# A minibinder against a DUF6883 domain-containing protein

The target is a DUF6883 domain-containing protein from Cyanophyceae.

Target sequence: MKLSTDVIIPDAKINQYLLLYREQDDKSKFLAQGGFTQDNSEQLKQAILELIQTEEAIEDSSNQYGIFYRVEGNLKGINRNLAVVTIWLERAIDKKIQFITLKPKKEKKS

Starting binder sequence: MTYLEMVRDMRRTLKRYMAETGDKERYQPLINEIEAFEKELEALIKATGTEMPTLSPAQVDKFFLLFSNTMDLSDDFERWRRRRRRRRQQ

Folding the sequences together gives this model.
């Protein structure tokens, strides 16, 4: 099953979290490897939308707020592709699907 | 749990994380946003006379944005705790 692209990706999650440099627990340097910066943040949003158009969503868990989905795959970057995991919530109250976070997919299965 | 109860739980959780880590820059901005939304929900409850008022679409979006940001900072806190445990074992 694939998520609809009619989803909520808050601009603040893109600009003020993912692409904002932090001294600890930083995601911006990982995303910069794919060419994503605060100066081209719309391109990251479009890459996330393309990811959910191409990859299957896996139901991960559920709670009183809704159903969590995981979409894994290659985030198509400007410079290179990034292996990622994205987390989504189908909100129980209105069934709208919202982007929660993005993290690198680790190579640990050897 | 009501939306107001969930908002209060997020606030208390983030205040605990801030106290344990000492990282005011990380936690205080989101705590401020959550406190503002908490007051908005309290005003709505008072105005409607019900503890379970219907939230506007904008209020629902705001709640889930705050929820997602709280989840991010909870992940940060867990990573901080793991780093702290490793340092103490050295």
């Amino acid at each position: 099953m694939k998520l609809s692209t009619d989803v909520i990706i808050p601009d603040a999650k893109i600009n003020q979290y993912l692409l904002l440099y932090r001294e600890q627990d930083d995601k911006s340097k990982f995303l910069a490897q794919g060419g994503f910066t605060q100066d081209n943040s719309e391109q990251l949003k479009q890459a996330i939308l393309e990811l959910i158009q191409t990859e299957e969503a896996i139901e991960d868990s559920s709670n009183q707020y809704g159903i969590f989905y995981r979409v894994e795959g290659n985030l198509k970057g400007i410079n290179r592709n990034l292996a990622v995991v994205t987390i989504w919530l189908e909100r129980a109250i209105d069934k709208k699907i919202q982007f929660i976070t993005l993290k690198p997919k680790k190579e640990k299965k050897s | 749990m009501t939306y107001l109860e969930m908002v209060r739980d997020m606030r208390r959780t983030l205040k605990r994380y801030m106290a344990e880590t000492g990282d005011k820059e990380r936690y205080q901005p989101l705590i401020n946003e959550i406190e503002a939304f908490e007051k908005e929900l309290e005003a709505l409850i008072k105005a409607t006379g019900t503890e379970m008022p219907t939230l506007s679409p904008a209020q629902v979006d705001k709640f889930f944005l705050l929820f997602s940001n709280t989840m991010d900072l909870s992940d940060d806190f867990e990573r901080w705790r793991r780093r702290r445990r490793r340092r103490r074992q050295q």

All structures and changes in binding described here come from computation, not measurement.

## The middle of helix 3

The starting binder is the first template, the best design so far on which each round builds. What happens with tyrosine in place of its Ser68, which packs against target Ile100 and hydrogen-bonds through its backbone to target Lys13?

The variant scores far below the template and has no reliable predicted pose. The ring probably cannot fit where serine lies close against the target.

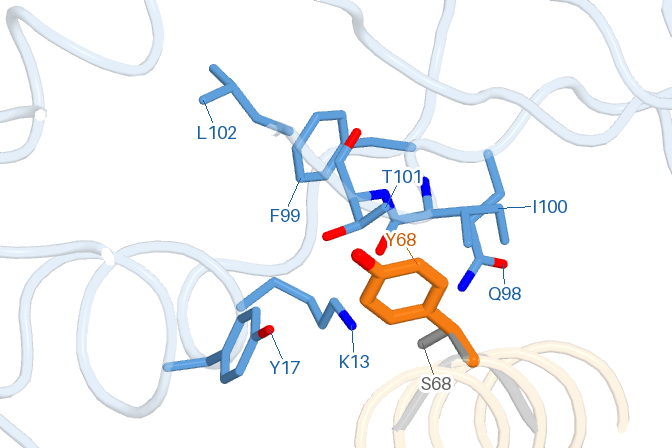
Tyrosine in place of Ser68, overlaid on the earlier pose near target Lys13 and Ile100, with the old side chain gray, the new one orange and target residues blue. Here and below, any dashes link polar atoms that lie close in one sampled model; the text goes by what most predictions agree on, which may be fewer bonds.

Binder Phe64 rests against target Tyr65, Leu89 and Arg91. How does threonine in its place fare, together with glutamine in place of Ser68?

The modelled interface deteriorates. The binder shifts, with Thr64 hydrogen-bonding to target Arg91, and Gln68 to target Gln98 and the Ile100 backbone. These bonds may not repay the lost aromatic packing, though neither substitution is isolated.

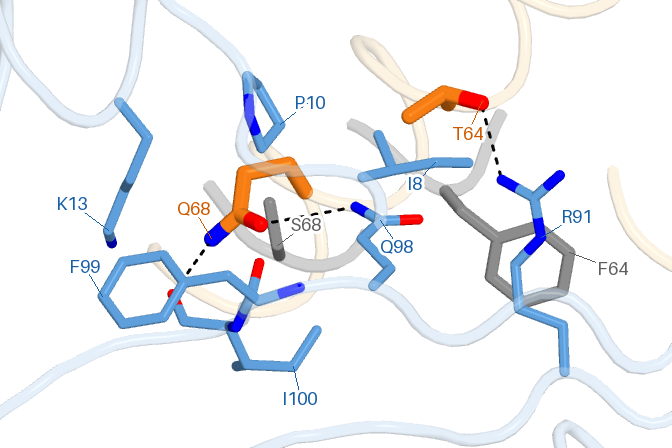
Threonine in place of Phe64 and glutamine in place of Ser68, near target Arg91, Gln98 and Ile100.

What if lysine in place of Leu65, which contacts target Pro10 and Lys13, accompanies tyrosine in place of Ser68?

This pair is far inferior by the score, and the binder cannot be placed with confidence. The tyrosine does that alone, so the lysine's effect is unknown.

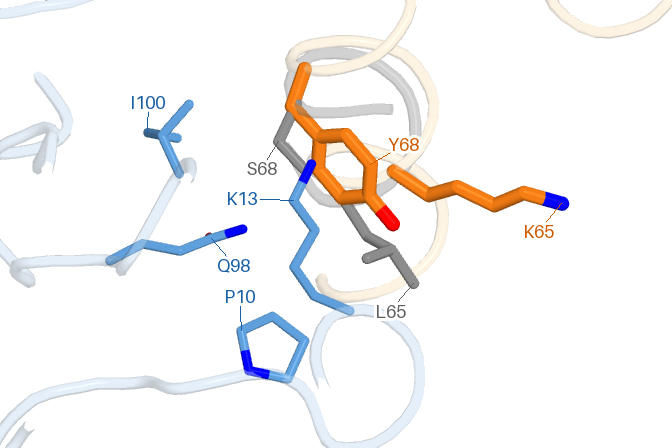
Lysine in place of Leu65 and tyrosine in place of Ser68, near target Pro10, Lys13 and Ile100.

Binder Asn69 hydrogen-bonds to target Lys13. What follows from aspartate in its place, combined with serine in place of Phe64?

The modelled interface deteriorates sharply. Asp69 forms a salt bridge with target Lys13, but the pose moves, and Ser64 meets target Pro10 instead of the ring's former partners. Losing the ring plausibly outweighs the new charge pair.

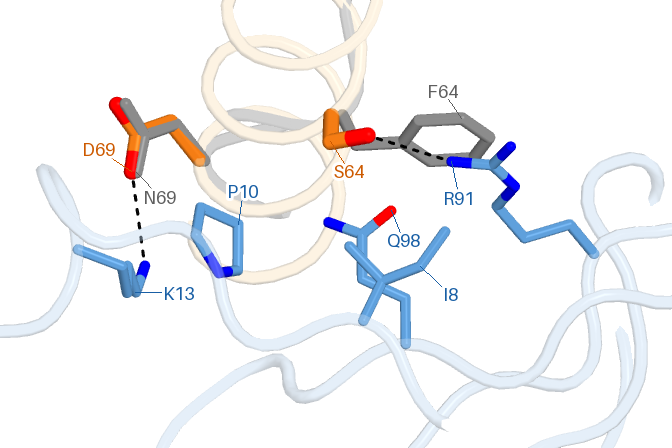
Serine in place of Phe64 and aspartate in place of Asn69, near target Pro10, Lys13 and Gln98, with the old binder overlaid on the new pose.

Binder Asp72 forms a salt bridge with target Lys13, lies against Tyr17 and hydrogen-bonds to Thr101. What about tyrosine in place of Asp72, with glutamate in place of Asn69?

The design scores far below the template. No dependable pose emerges, perhaps because a bulky neutral ring replaces a compact acid, although the glutamate may contribute.

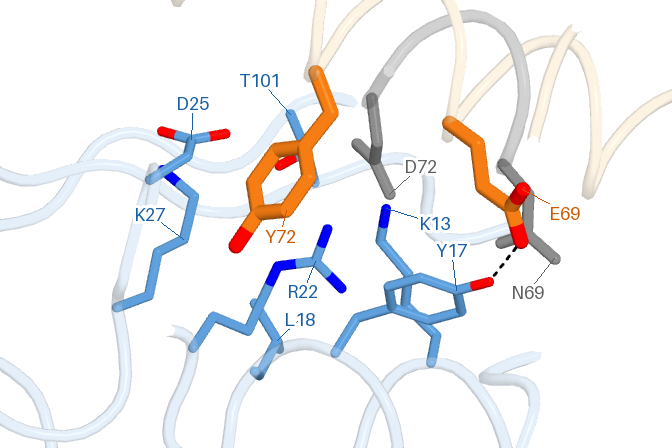
Tyrosine in place of Asp72 and glutamate in place of Asn69, near target Lys13, Tyr17 and Thr101.

How does leucine in place of Phe64, on its own, suit the patch formed by target Tyr65, Leu89 and Arg91?

It is far inferior by the score. Leu64 reaches target Leu89, Arg91 and Gln98 but not Tyr65, and binder Tyr3 loses target Ile93. This suggests that the patch needs a broad ring as well as hydrophobicity.

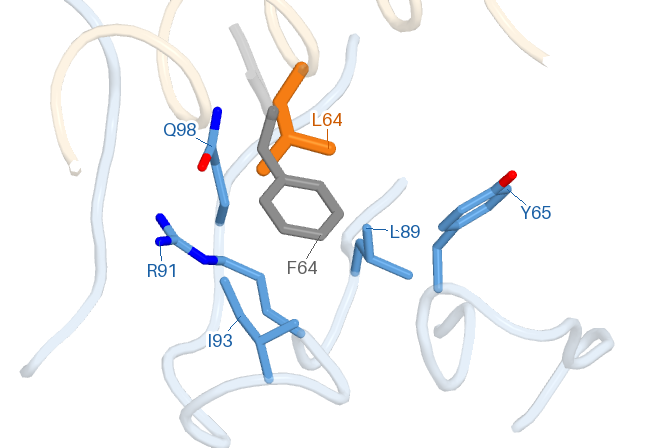
Leucine in place of Phe64, near target Tyr65, Leu89 and Arg91.

## Helices 1 and 2 alongside helix 3

Binder Arg26, on helix 2, pairs with target Asp25 and hydrogen-bonds to the Gln24 backbone, but sits near the like-charged target Arg22. What does leucine in place of Arg26 do?

It scores level with the template, which is kept. Leu26 only grazes target Arg22 and Gln24, so lost attraction and relieved repulsion may roughly cancel.

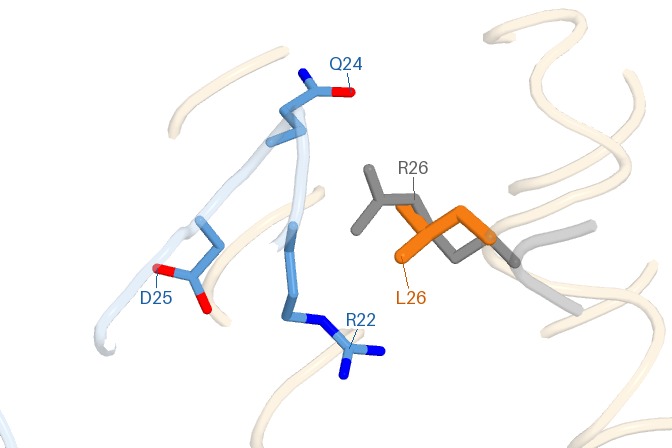
Leucine in place of Arg26, near target Arg22, Gln24 and Asp25.

On helix 1, what comes of leucine in place of Met6, which leans on target Tyr65?

The score is essentially unchanged, and the substitution is not retained. Leu6 meets the same ring, which apparently accepts either hydrophobic side chain.

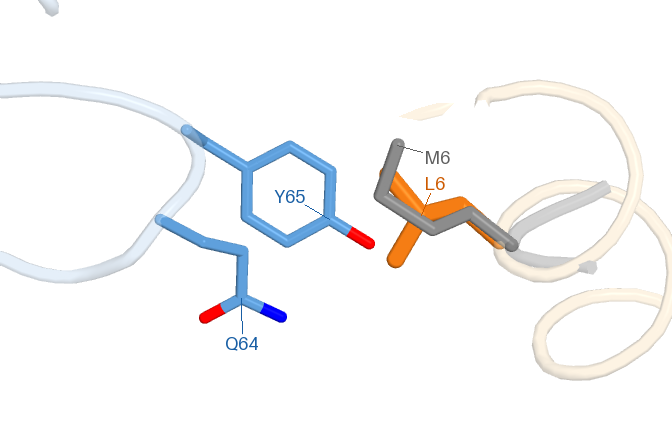
Leucine in place of Met6, near target Gln64 and Tyr65.

And if leucine in place of Met6 comes with tryptophan in place of Asp72, the partner of target Lys13?

The modelled interface deteriorates severely, leaving no trustworthy pose. Since the leucine alone is neutral, the tryptophan is the likely cause, through added bulk and lost charge.

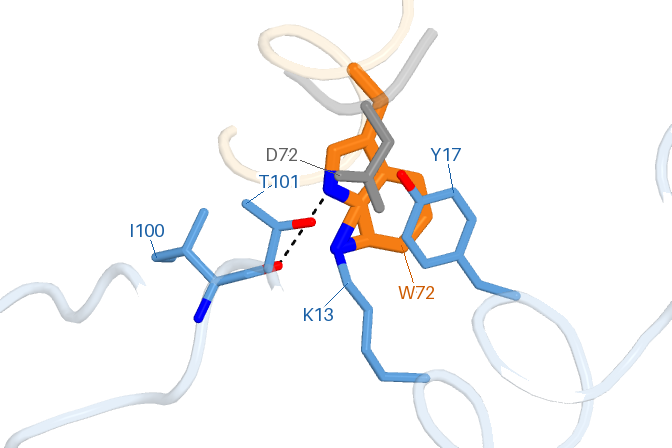
Tryptophan in place of Asp72, near target Lys13, Tyr17 and Thr101.

## Along the contact face of helix 3

Binder Phe67 packs against target Phe68 and Leu89. How does a round with methionine in place of Phe67 and alanine in place of Asp72 turn out?

The variant scores far below the template. Met67 contacts target Tyr65 instead, while Ala72 keeps target Tyr17 but cannot pair with Lys13. The missing salt bridge is a plausible cause, though the two effects cannot be separated.

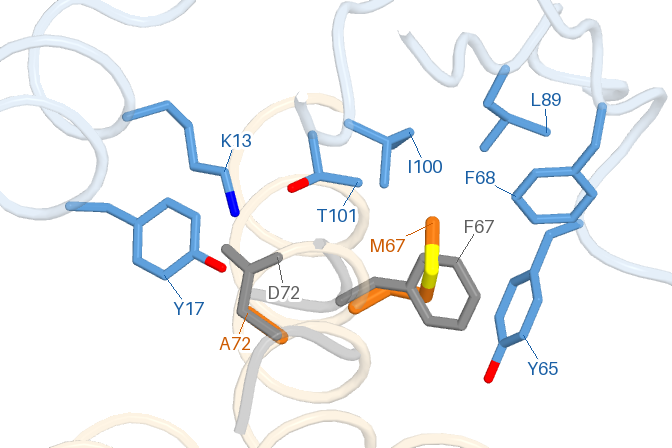
Methionine in place of Phe67 and alanine in place of Asp72, near target Lys13, Tyr17, Tyr65 and Phe68.

What is the effect of valine in place of Leu65, the neighbour of target Pro10 and Lys13?

The modelled interface improves, and this design becomes the template. Val65 merely brushes target Gln98. Binder Ser68 gains a hydrogen bond to the target's Ile100 backbone, while binder Asn69 loses its bond to target Lys13. A shorter side chain may let the helix settle differently, but the contacts do not clearly explain the gain.

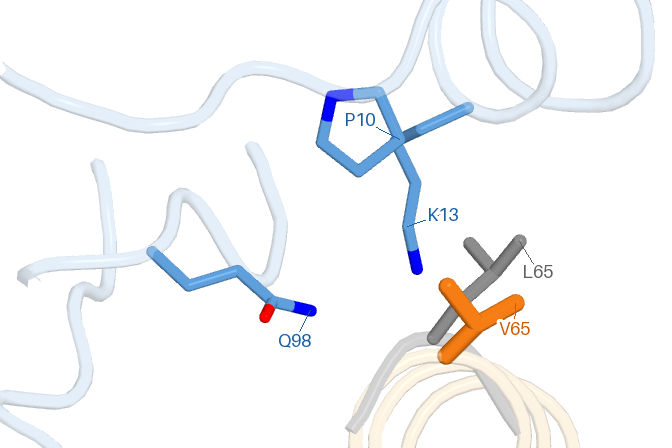
Valine in place of Leu65, near target Pro10, Lys13 and Gln98.

In this template, binder Asp72 and Asp75 pair with target Lys13 and Lys103, respectively. What happens with glutamate in place of Asp72 and proline in place of Asp75?

The result is far inferior by the score. In a shifted pose, Glu72 bridges to target Lys13 and Lys27, while Pro75 makes no lasting contact. Proline removes a charge and tends to distort helices, making it the likelier, though unproven, cause.

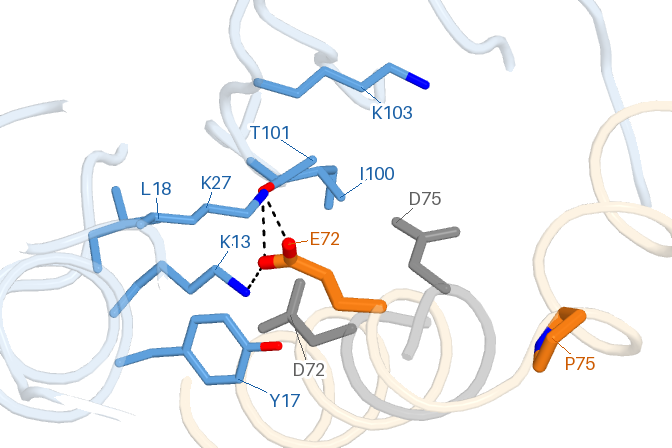
Glutamate in place of Asp72 and proline in place of Asp75, near target Lys13, Lys27 and Lys103.

Binder Met71 lies against target Phe68 and Ile100. How does tyrosine in place of Met71 compare?

It scores below the template. Tyr71 keeps those partners and adds target Thr101, but binder Ser68 loses its bond to the target's Ile100 backbone. A rigid ring may fit less easily than flexible methionine.

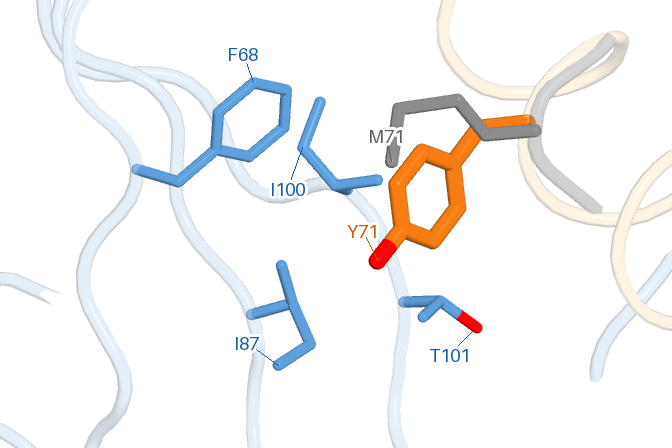
Tyrosine in place of Met71, near target Phe68, Ile100 and Thr101.

## Around the target's Tyr65 and Ile93 loops

Binder Met1 skims target Gln64 and Tyr65, and binder Val60 rests on target Ile93. What about valine in place of Met1 with methionine in place of Val60?

The modelled interface deteriorates greatly. Val1 still skims target Gln64 and Met60 still meets target Ile93, so the contacts leave the drop unexplained.

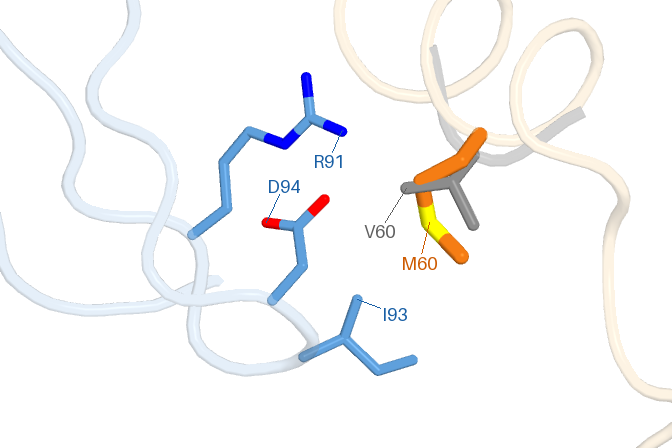
Methionine in place of Val60, near target Arg91, Ile93 and Asp94.

What does isoleucine in place of Phe67 do, given that ring's contacts with target Phe68 and Leu89?

The variant is superior by the score and becomes the template. Ile67 packs against target Tyr65 instead, while binder Met6 gains target Gln64 and binder Phe63 gains target Ile93. The smaller, branched side chain may let the binder nestle against both loops.

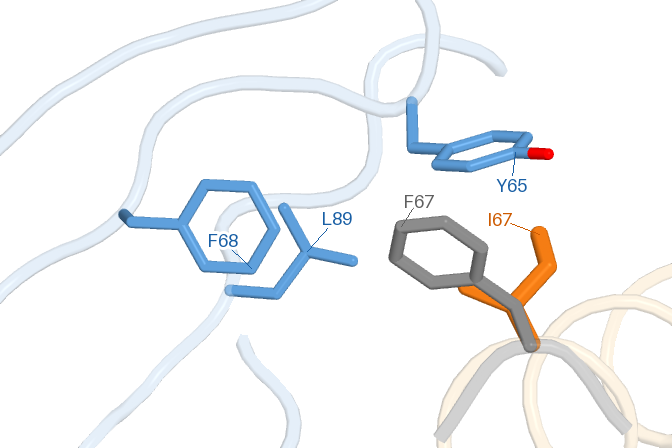
Isoleucine in place of Phe67, near target Tyr65, Phe68 and Leu89.

Binder Met10 lightly touches target Tyr65. How does leucine in its place fare alongside serine in place of Val60, the neighbour of target Ile93?

The pair scores below the template. Leu10 remains peripheral, and Ser60 makes only glancing contact with target Arg91, Ile93 and Asp94. Lost nonpolar packing at position 60 may be responsible.

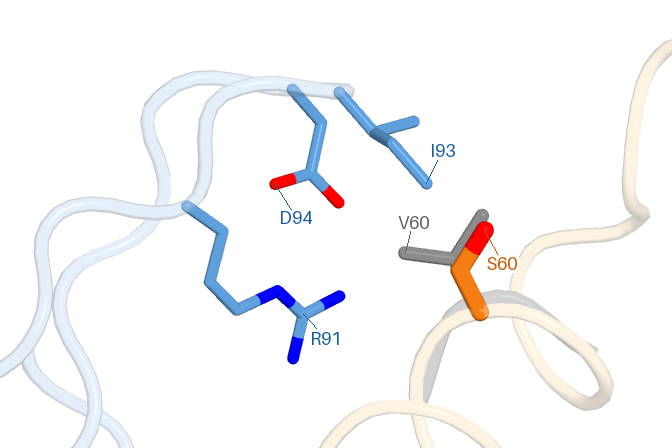
Serine in place of Val60, near target Arg91, Ile93 and Asp94.

Binder Phe64 now contacts target Tyr65, Leu89, Arg91 and Ile93, whereas binder Arg84 has no stable target partner. What follows from tyrosine in place of Phe64 and glutamine in place of Arg84?

The modelled interface improves, and both substitutions enter the template. Tyr64 preserves the ring's packing and adds hydrogen bonds to the backbone of target Tyr65, Ala92 and Ile93, while Gln84 stays unengaged. The new hydroxyl is the likelier explanation, although neither substitution is tested alone.

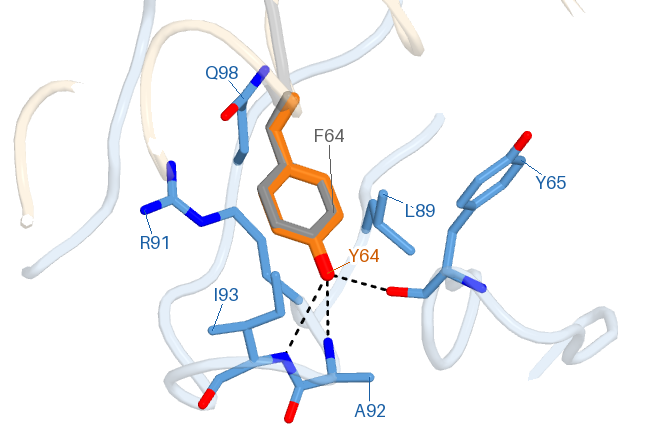
Tyrosine in place of Phe64, near target Tyr65, Ala92 and Ile93.

Binder Tyr3 and Val60 both touch target Ile93. What results from phenylalanine in place of Tyr3 and threonine in place of Val60?

The score holds about steady, and the template stays. Both new residues still contact target Ile93, probably because each resembles its predecessor in shape.

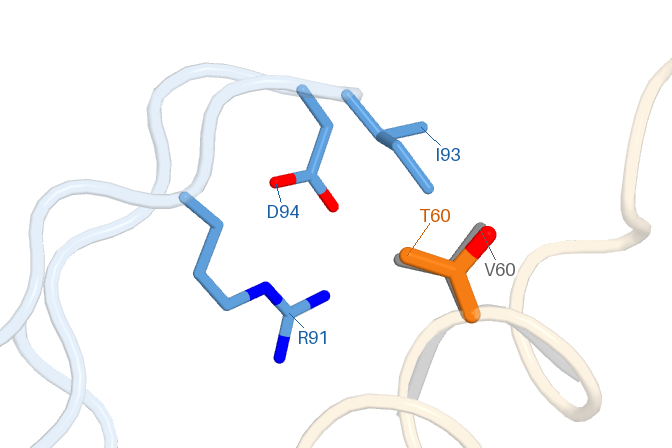
Threonine in place of Val60, near target Arg91, Ile93 and Asp94.

## Beside the target's Lys13

How does methionine in place of Asp72 perform, where the acid pairs with target Lys13 and lies against Tyr17?

It is inferior by the score. Met72 keeps target Tyr17 but loses the salt bridge, and the bridges from binder Asp75 to target Lys103 and from binder Arg83 to target Asp25 also disappear. Nonpolar contact seems unable to replace the charge.

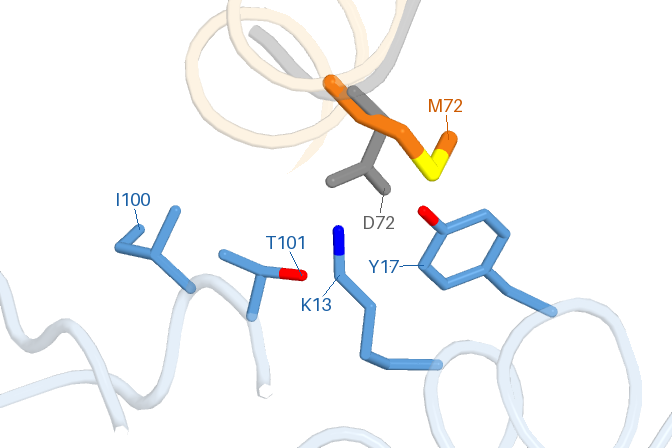
Methionine in place of Asp72, near target Lys13 and Tyr17.

## The whole interface

The best design overall scores far above the start and has a confidently predicted interface. It carries tyrosine in place of Phe64, valine in place of Leu65, isoleucine in place of Phe67 and glutamine in place of Arg84.

Final binder sequence: MTYLEMVRDMRRTLKRYMAETGDKERYQPLINEIEAFEKELEALIKATGTEMPTLSPAQVDKFYVLISNTMDLSDDFERWRRRQRRRRQQ

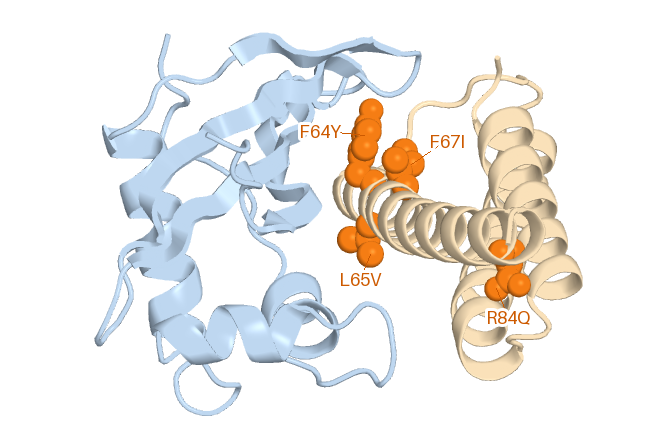
The final complex, with the target pale blue, the binder pale orange and side chains that differ from the start as orange spheres.

The predictions favor an interface carried by binder helix 3, with an aromatic ring at position 64, preferably a tyrosine that can hydrogen-bond to the target's loop backbones. Around it they favor moderate nonpolar side chains: valine at 65, isoleucine at 67, methionine at 71, and a valine-shaped residue at 60 against target Ile93. Serine suits position 68, while positions 3, 6 and 26 tolerate the alternatives tried.

Farther along the helix, the favored design matches charges. Binder Asp72, Asp75 and Asp76 pair with target Lys13, Lys103 and Arg22, respectively, and binder Arg79 and Arg83 with target Asp25. The predictions argue against removing the ring at 64, putting rings at 68, 71 or 72, neutralizing 72 and, less certainly, introducing proline into this helix.